Side-chain substitutions in a minibinder against a FecR domain-containing protein

The surface covered by the binder lay near the C-terminal end of the target, a FecR domain-containing protein from Hydrogenophaga. It comprised β-strands bearing valine, isoleucine and phenylalanine side chains, bordered by more polar loops. All structures and binding outcomes described here were computed, and none was measured experimentally.

Target sequence: MRALIALSLALGLSSISSLSTAQSVLPESSRIGTFKQVEGEAWVGPAASRRTASSGDGVQVSDRLTTGKAGAATITLKDGTILTMGPDTAMDLSQFAFDSTTQEGNFLLDLLQGSVRVVTGLLGKVNPELFKVKTPTSVVGVRGTDFIVETEAAR

Starting binder sequence: DDPNYRTPIKIRVKASDESLKDMKEIEKELRKQYKDKGIPSIIELYMIIEDGEPIFVLKARVKKQQ

Predicted starting complex, target first:
Amino acid sequence: MRALIALSLALGLSSISSLSTAQSVLPESSRIGTFKQVEGEAWVGPAASRRTASSGDGVQVSDRLTTGKAGAATITLKDGTILTMGPDTAMDLSQFAFDSTTQEGNFLLDLLQGSVRVVTGLLGKVNPELFKVKTPTSVVGVRGTDFIVETEAAR
Amino acid sequence: DDPNYRTPIKIRVKASDESLKDMKEIEKELRKQYKDKGIPSIIELYMIIEDGEPIFVLKARVKKQQ
């Protein structure tokens, strides 16, 4: 009876080392941005299969990004745009294309609820008419270099 | 706070001659979109002081739809 306890604990520890596969979430060709900082709780992925977001995680078109009631997150896009999500925020990266050689592309951010601060990168500076923020009731073109958009959830 | 209205969009930006022009264009866009959808709205553009900085605020309130 006394020798049985020590061996079972060693086997349990070897299962934990398989968690190293979580960091290979996105191929480089599909990534449009990266989480730079996450405070509290945040999630990313298709709306039906979201996962916990951490600093260094990639994002892609059609991802839904969410933050908890005390959460915040900063995301940098490939054009240099910085998005900072406030608490209780949900948004979709609905469209993003950026050619670093021609600096052509577009961006559609669908803010479903909460708040986002936008510091515009090259897309917003070169082609401001192609950088849009959508809310449940409206779509507005980006104007300026550093602004905050807030919305309430649709019912 | 009128319980019959929602605030579907609020935009804040550092105040300047350029950003005032930009906010007025956004205000015009919002008024057209709500008019086209038949949504009664109150749209306000005003300035506040936040941390010693002048800030333009564009705030739209729309009547709740049940």

In the starting model, the first strand of the 66-residue binder paired with the target's strand around Ile148 and Glu150, while its first helix lay across the target from Thr137 to Arg143. Throughout, residues numbered up to 66 belong to the binder and those from 135 onward to the target. Each step was built on and compared with the reference, the best design up to that point, which was initially the starting binder.

1. With Lys10Phe in the first strand and Gln33Leu in the first helix, the predicted affinity for the target fell sharply. Lys10 had packed against the target's Glu150 and shared a backbone hydrogen bond with it, while Gln33 had touched Ser138 and bonded to the backbone of Val139. Leucine cannot supply such a side-chain bond, but no reliable complex was obtained, and neither substitution could be singled out. Both were discarded.

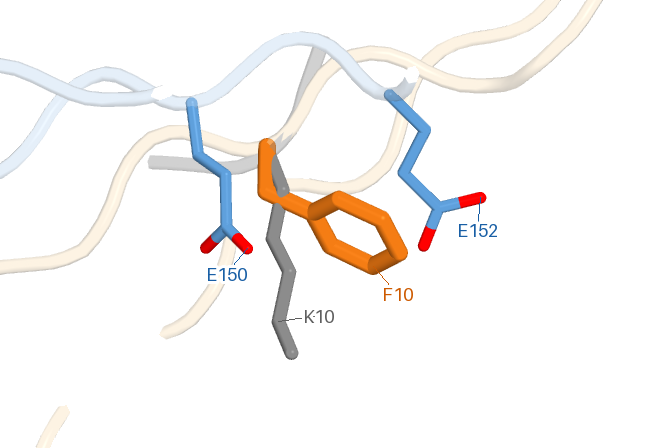
Lys10Phe beside the target's Glu150 and Glu152, with the old side chain in gray, the new one in orange and target residues in blue. Throughout, dashed lines are the polar contacts of just the one model drawn; the text follows the consensus of the predictions, so the two can differ.

2. Carrying Ile11Tyr in the first strand, the binder was predicted to be weaker than the reference. Ile11 had rested on the target's Val149, and the tyrosine reached Val140 as well. The added contact evidently did not help, perhaps because a bulky ring with a polar tip fitted poorly between the valines. Isoleucine was retained.

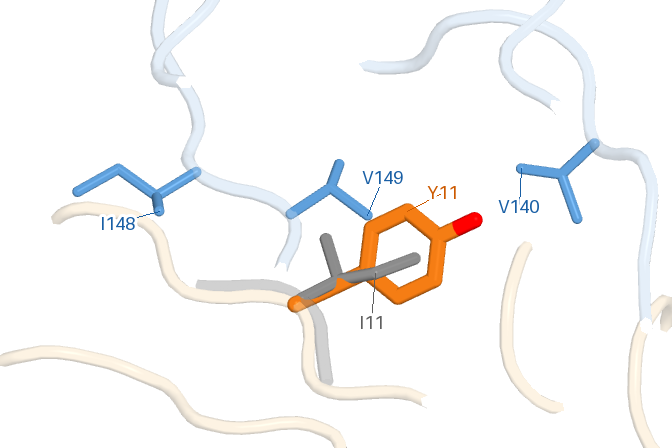
Ile11Tyr with the target's Val140, Ile148 and Val149.

3. The computed outcome of Tyr34Leu, in the first helix, was no appreciable change in engagement of the target. Tyr34 had both packed against and hydrogen-bonded to Thr137, whereas leucine only grazed Thr137 and Ser138, and Ile9 lost its contact with Val149. The tyrosine's hydrogen bond therefore seemed dispensable. The reference stayed as it was.

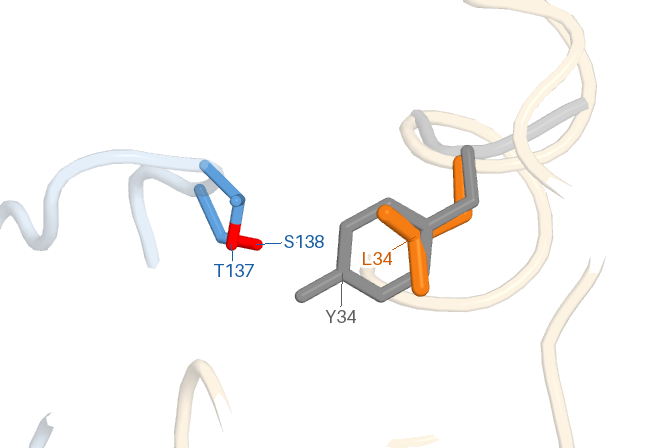
Tyr34Leu near the target's Thr137 and Ser138.

4. When Ile9Arg and Val13Arg were introduced into the first strand, the modelled affinity dropped steeply. Ile9 had lain against the target's Thr135, Val140 and Val149, and Val13 against Phe147. The variant could not be placed on the target with confidence. Burying long, charged side chains on a largely nonpolar surface was a plausible cause, although their separate shares were unknown. Neither was kept.

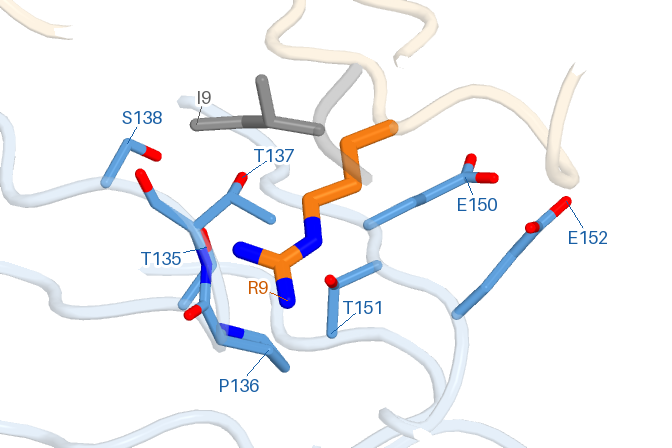
Ile9Arg, with the variant superposed on the earlier design's pose, near target residues including Thr135, Ser138 and Glu150.

5. With Ile9His alone, the binder was expected to be much weaker than the reference. Histidine still packed against the target's Thr135 and formed hydrogen bonds to it and to Ser138, but it gave up the isoleucine's contacts with Val140 and Val149. Polar bonds were apparently a poor exchange for a close aliphatic fit, and the substitution was rejected.

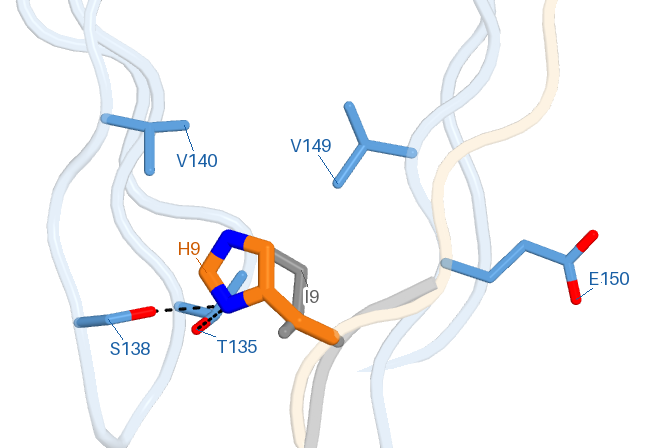
Ile9His among the target's Thr135, Ser138, Val140 and Val149.

6. For Leu30Gly in the first helix, the predicted outcome was a loss of engagement. Leu30 had covered the target's Val140, and glycine made no lasting contact. Ile11 now reached Val140, but Ile9 no longer did, and Lys10 stopped packing against Glu150. Removing the side chain probably left a gap, and glycine may also have destabilised the helix. Leucine remained.

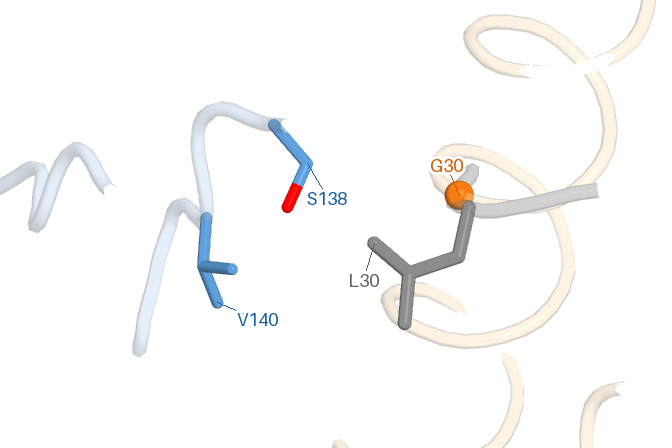
Leu30Gly near the target's Ser138 and Val140.

7. After Ile11Tyr was combined with Lys37Leu in the first helix, the computed affinity fell. This time the tyrosine added the target's Phe147 to the existing Val149 contact, while Leu37 lost the lysine's hydrogen bond to the Thr137 backbone and found no stable partner. Because Ile11Tyr had been unfavourable alone, the result said little about Lys37. The pair was dropped.

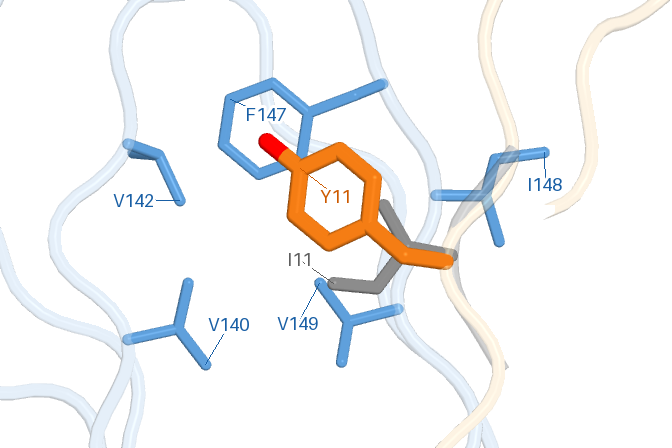
Ile11Tyr with the target's Val140, Phe147 and Val149.

8. Bearing Asp22Glu and Gln33Tyr, both in the first helix, the binder was modelled as weaker than the reference. Glu22 lay against the target's Arg143 as aspartate had. Tyr33 packed on Ser138 and Val139 but lacked the glutamine's bond to the Val139 backbone. Nearby, Tyr34 traded its original contacts with Thr137 for a bond to that residue's backbone, and Ile9 left Val140, although Pro8 gained a backbone bond to Thr135 and Ile11 reached Phe147. The rearrangement suggested crowding by the new ring, but the substitutions were not separated, and neither was adopted.

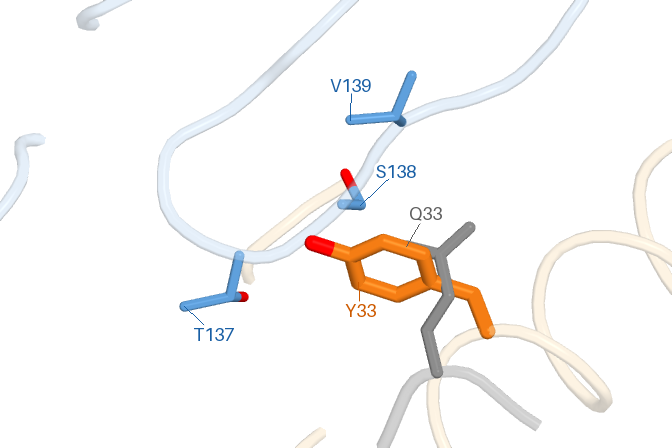
Gln33Tyr beside the target's Thr137, Ser138 and Val139.

9. The predicted outcome of Asp22Asn in the first helix, together with Val62Ile in the third strand, was an improvement in engagement. Asn22 kept the packing against the target's Arg143 and added a hydrogen bond to its backbone; an amide, unlike a carboxylate, can donate such bonds as well as accept them. Ile62 lightly touched Thr137, with which valine had made no consistent contact. Either change could have contributed, and the double variant became the reference.

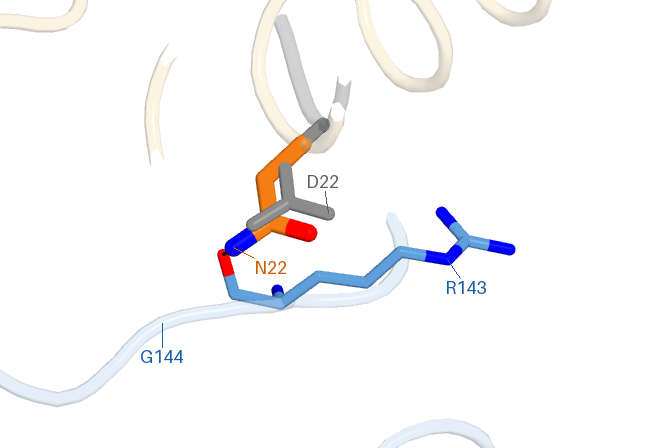
Asp22Asn next to the target's Arg143 and Gly144.

10. With Ile9Tyr in the first strand, the predicted affinity fell markedly. In the new reference, Ile9 contacted the target's Thr135 and Val149. Tyrosine kept Thr135 but exchanged Val149 for Val140, and Ile11 gained Phe147. As with histidine, a flat ring bearing a polar group seemed ill suited to this site, and Ile9 was preserved.

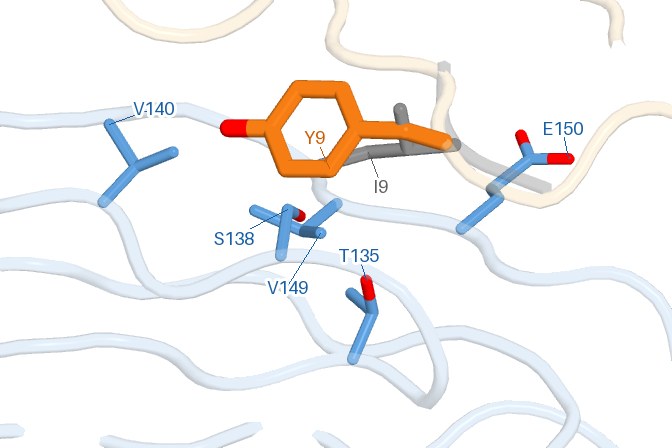
Ile9Tyr among the target's Thr135, Val140 and Val149.

11. Carrying Arg6Tyr in the loop before the first strand, the binder was predicted to be stronger than the reference. Arg6 had formed a salt bridge with the target's Glu152, whereas tyrosine lay along Glu152, Ala153 and Ala154. An exposed ion pair often contributes little because water competes for both charges, so the broad contact of the ring was probably worth more. This variant became the reference.

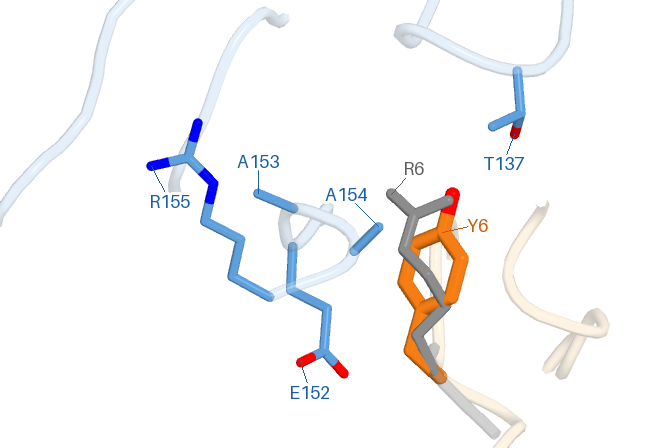
Arg6Tyr alongside the target's Glu152, Ala153, Ala154 and Arg155.

12. The modelled outcome of Asn22Glu in the first helix was essentially no change. Both side chains packed against the target's Arg143, and placing a negative charge beside it brought no evident benefit. Position 22 thus appeared to tolerate either an amide or an acid, which cautioned against crediting step 9 to the asparagine alone. Asn22 stayed.

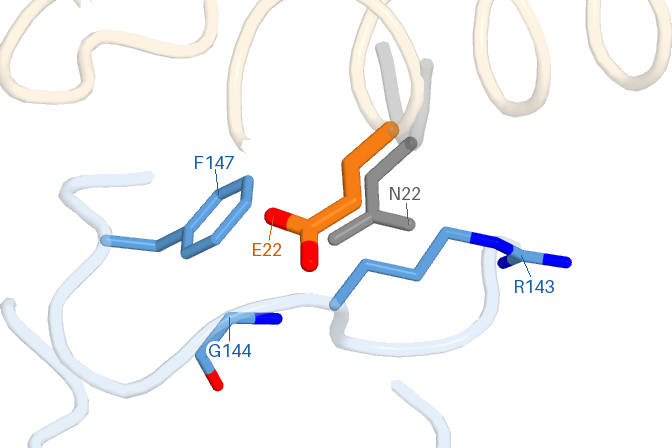
Asn22Glu with the target's Arg143, Gly144 and Phe147.

13. On introduction of Glu25Tyr, also in the first helix, the computed affinity held steady. Glutamate had only brushed the target's Arg143, while tyrosine packed against it. Aromatic rings can pair well with arginine, but the extra contact with this flexible side chain seemed to add little, and it was not carried forward.

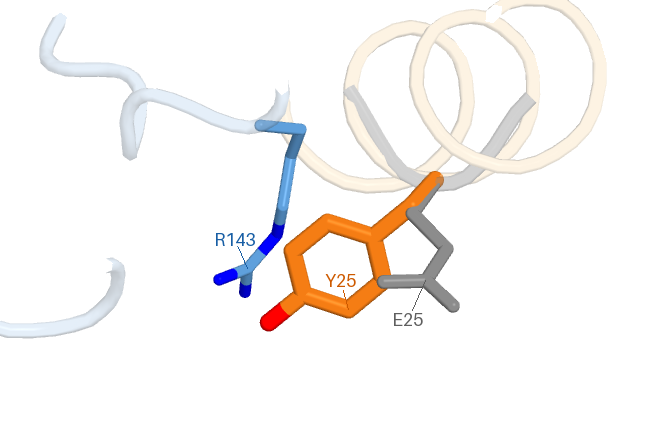
Glu25Tyr beside the target's Arg143.

14. With Tyr6Ile in the N-terminal loop, the binder was expected to be far weaker than the reference. The tyrosine's packing along the target's Glu152, Ala153 and Ala154 shrank to a marginal contact with Glu152. Hydrophobicity alone was apparently insufficient, the short, branched isoleucine lacking the reach of either tyrosine or arginine. Tyr6 was retained.

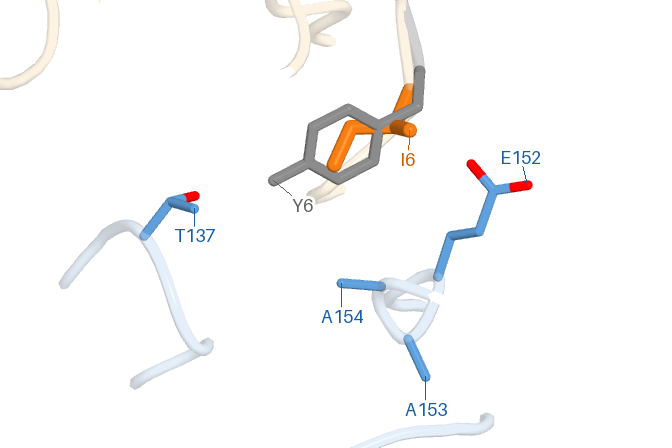
Tyr6Ile near the target's Glu152, Ala153 and Ala154.

15. For Arg12Phe in the first strand, the computed outcome was improved engagement. Phenylalanine preserved the backbone hydrogen bond and the packing with the target's Ile148, and it replaced the arginine's salt bridge to Glu150 with packing against that residue. The gain came despite the loss of Thr7's bond to Glu152 and Ile11's contact with Val149. The ring probably shielded Ile148 and the aliphatic part of Glu150 more effectively. The variant was adopted as the reference.

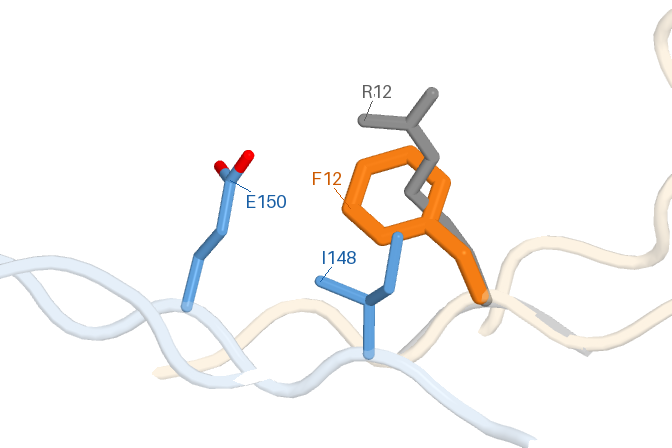
Arg12Phe with the target's Ile148 and Glu150.

16. With Ile9Leu and Val13Ile in the first strand, the predicted affinity stayed about level. Leu9 made only light contacts, spread over the target's Thr135, Ser138, Val140, Val149 and Glu150, while Ile13 rested on Phe147 as valine had. In the helix, Asn22 gained a bond to the Gly141 backbone and packing on Val142, Glu25 formed a salt bridge with Arg143, and Glu29 lost its own bond to Gly141. Aliphatic replacements thus seemed tolerable at both positions, but the reference was unchanged.

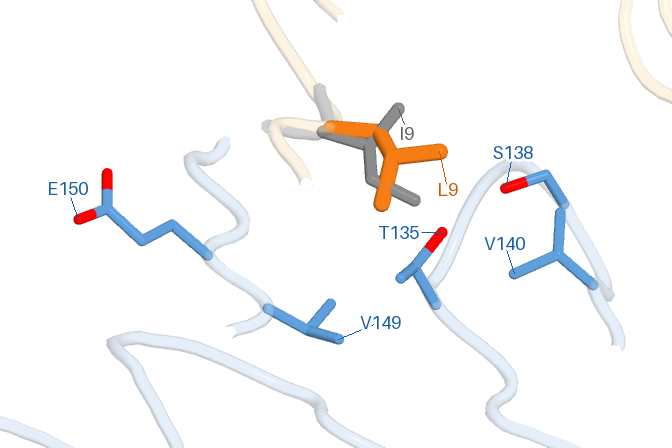
Ile9Leu among the target's Thr135, Ser138, Val140, Val149 and Glu150.

17. Carrying Val13Ile with Phe56Leu in the third strand, the binder was predicted to differ little from the reference. Ile13 extended from the target's Phe147 to Gly144, and position 56 made no persistent target contact with either side chain. Thr7 regained backbone bonding to Glu152 and Ile11 returned to Val149, while Glu29 lost its bond to Gly141. These shifts yielded no net benefit, and neither substitution was kept.

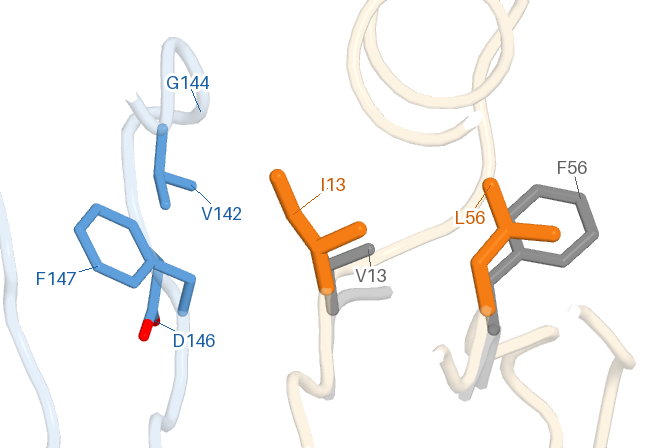
Val13Ile and Phe56Leu, with the target's Val142, Gly144, Asp146 and Phe147.

18. The modelled outcome of Tyr6Ile in the loop, paired with Leu30Thr in the helix, was a large loss of engagement. Ile6 again scarcely reached the target's Glu152, and Thr30 left Val140 for a slight contact with Ser138. Among other shifts, Ile11 moved onto Val140 and Ile9 lost Val149. Since Tyr6Ile had caused a large loss alone, the cost of threonine could not be judged. Both were rejected.

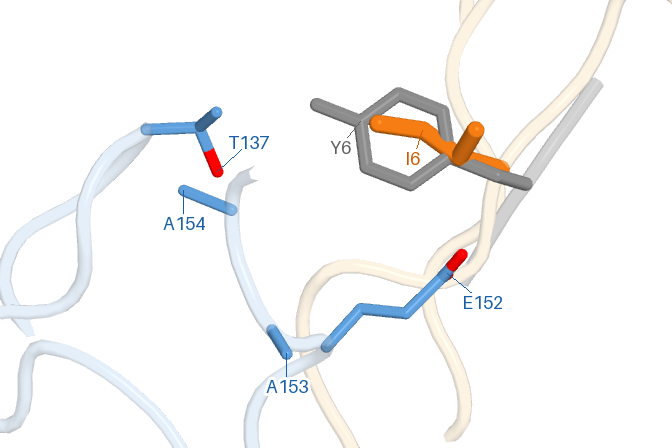
Tyr6Ile with the target's Thr137, Glu152, Ala153 and Ala154.

19. With Pro8Val and Gln66Asn, in the loops at either end of the binder, the computed affinity was little changed. Val8 reproduced the proline's packing against the target's Thr137 and its backbone bond to Thr151, and position 66 remained without a steady partner. Tyr6 moved from Glu152, Ala153 and Ala154 to Arg155, suggesting that its exact resting place on the target's tail could vary. The reference was retained.

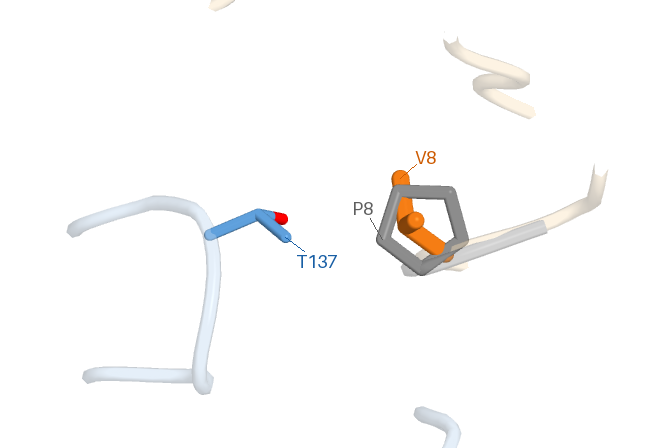
Pro8Val beside the target's Thr137, with the old binder superposed on the new pose.

The best design overall was that of step 15, which carried Arg6Tyr, Arg12Phe, Asp22Asn and Val62Ile. Its interface was modelled with confidence, and it was predicted to bind far better than the starting binder.

Final binder sequence: DDPNYYTPIKIFVKASDESLKNMKEIEKELRKQYKDKGIPSIIELYMIIEDGEPIFVLKARIKKQQ

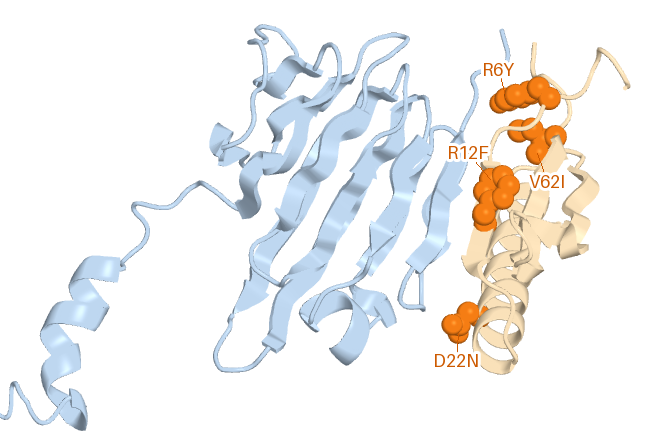
The whole final complex, with the target in pale blue, the binder in pale orange and the side chains that differ from the start as orange spheres.

Overall, the predictions favoured a binder strand paired through its backbone, at positions 10 and 12, with the target's Glu150 and Ile148. Its inward side chains were best kept aliphatic: isoleucine or possibly leucine at 9 against Thr135 and Val149, isoleucine at 11, and valine or isoleucine at 13 against Phe147. In the helix, Ile26 and Leu30 covered Val140. Aromatic rings were preferred to salt-bridging arginines at position 6, along the target's tail, and at position 12, over Ile148 and Glu150.

Asn22 and Ile62 were favoured as a pair, and Gln33's bond to the Val139 backbone appeared worth preserving, although it was never tested alone. Positions 8, 22, 25 and 34 accepted the alternatives examined against the respective references with little predicted change. The models argued against polar rings at 9 and 11, arginines at 9 and 13 together, glycine at 30 and a short, branched side chain at 6.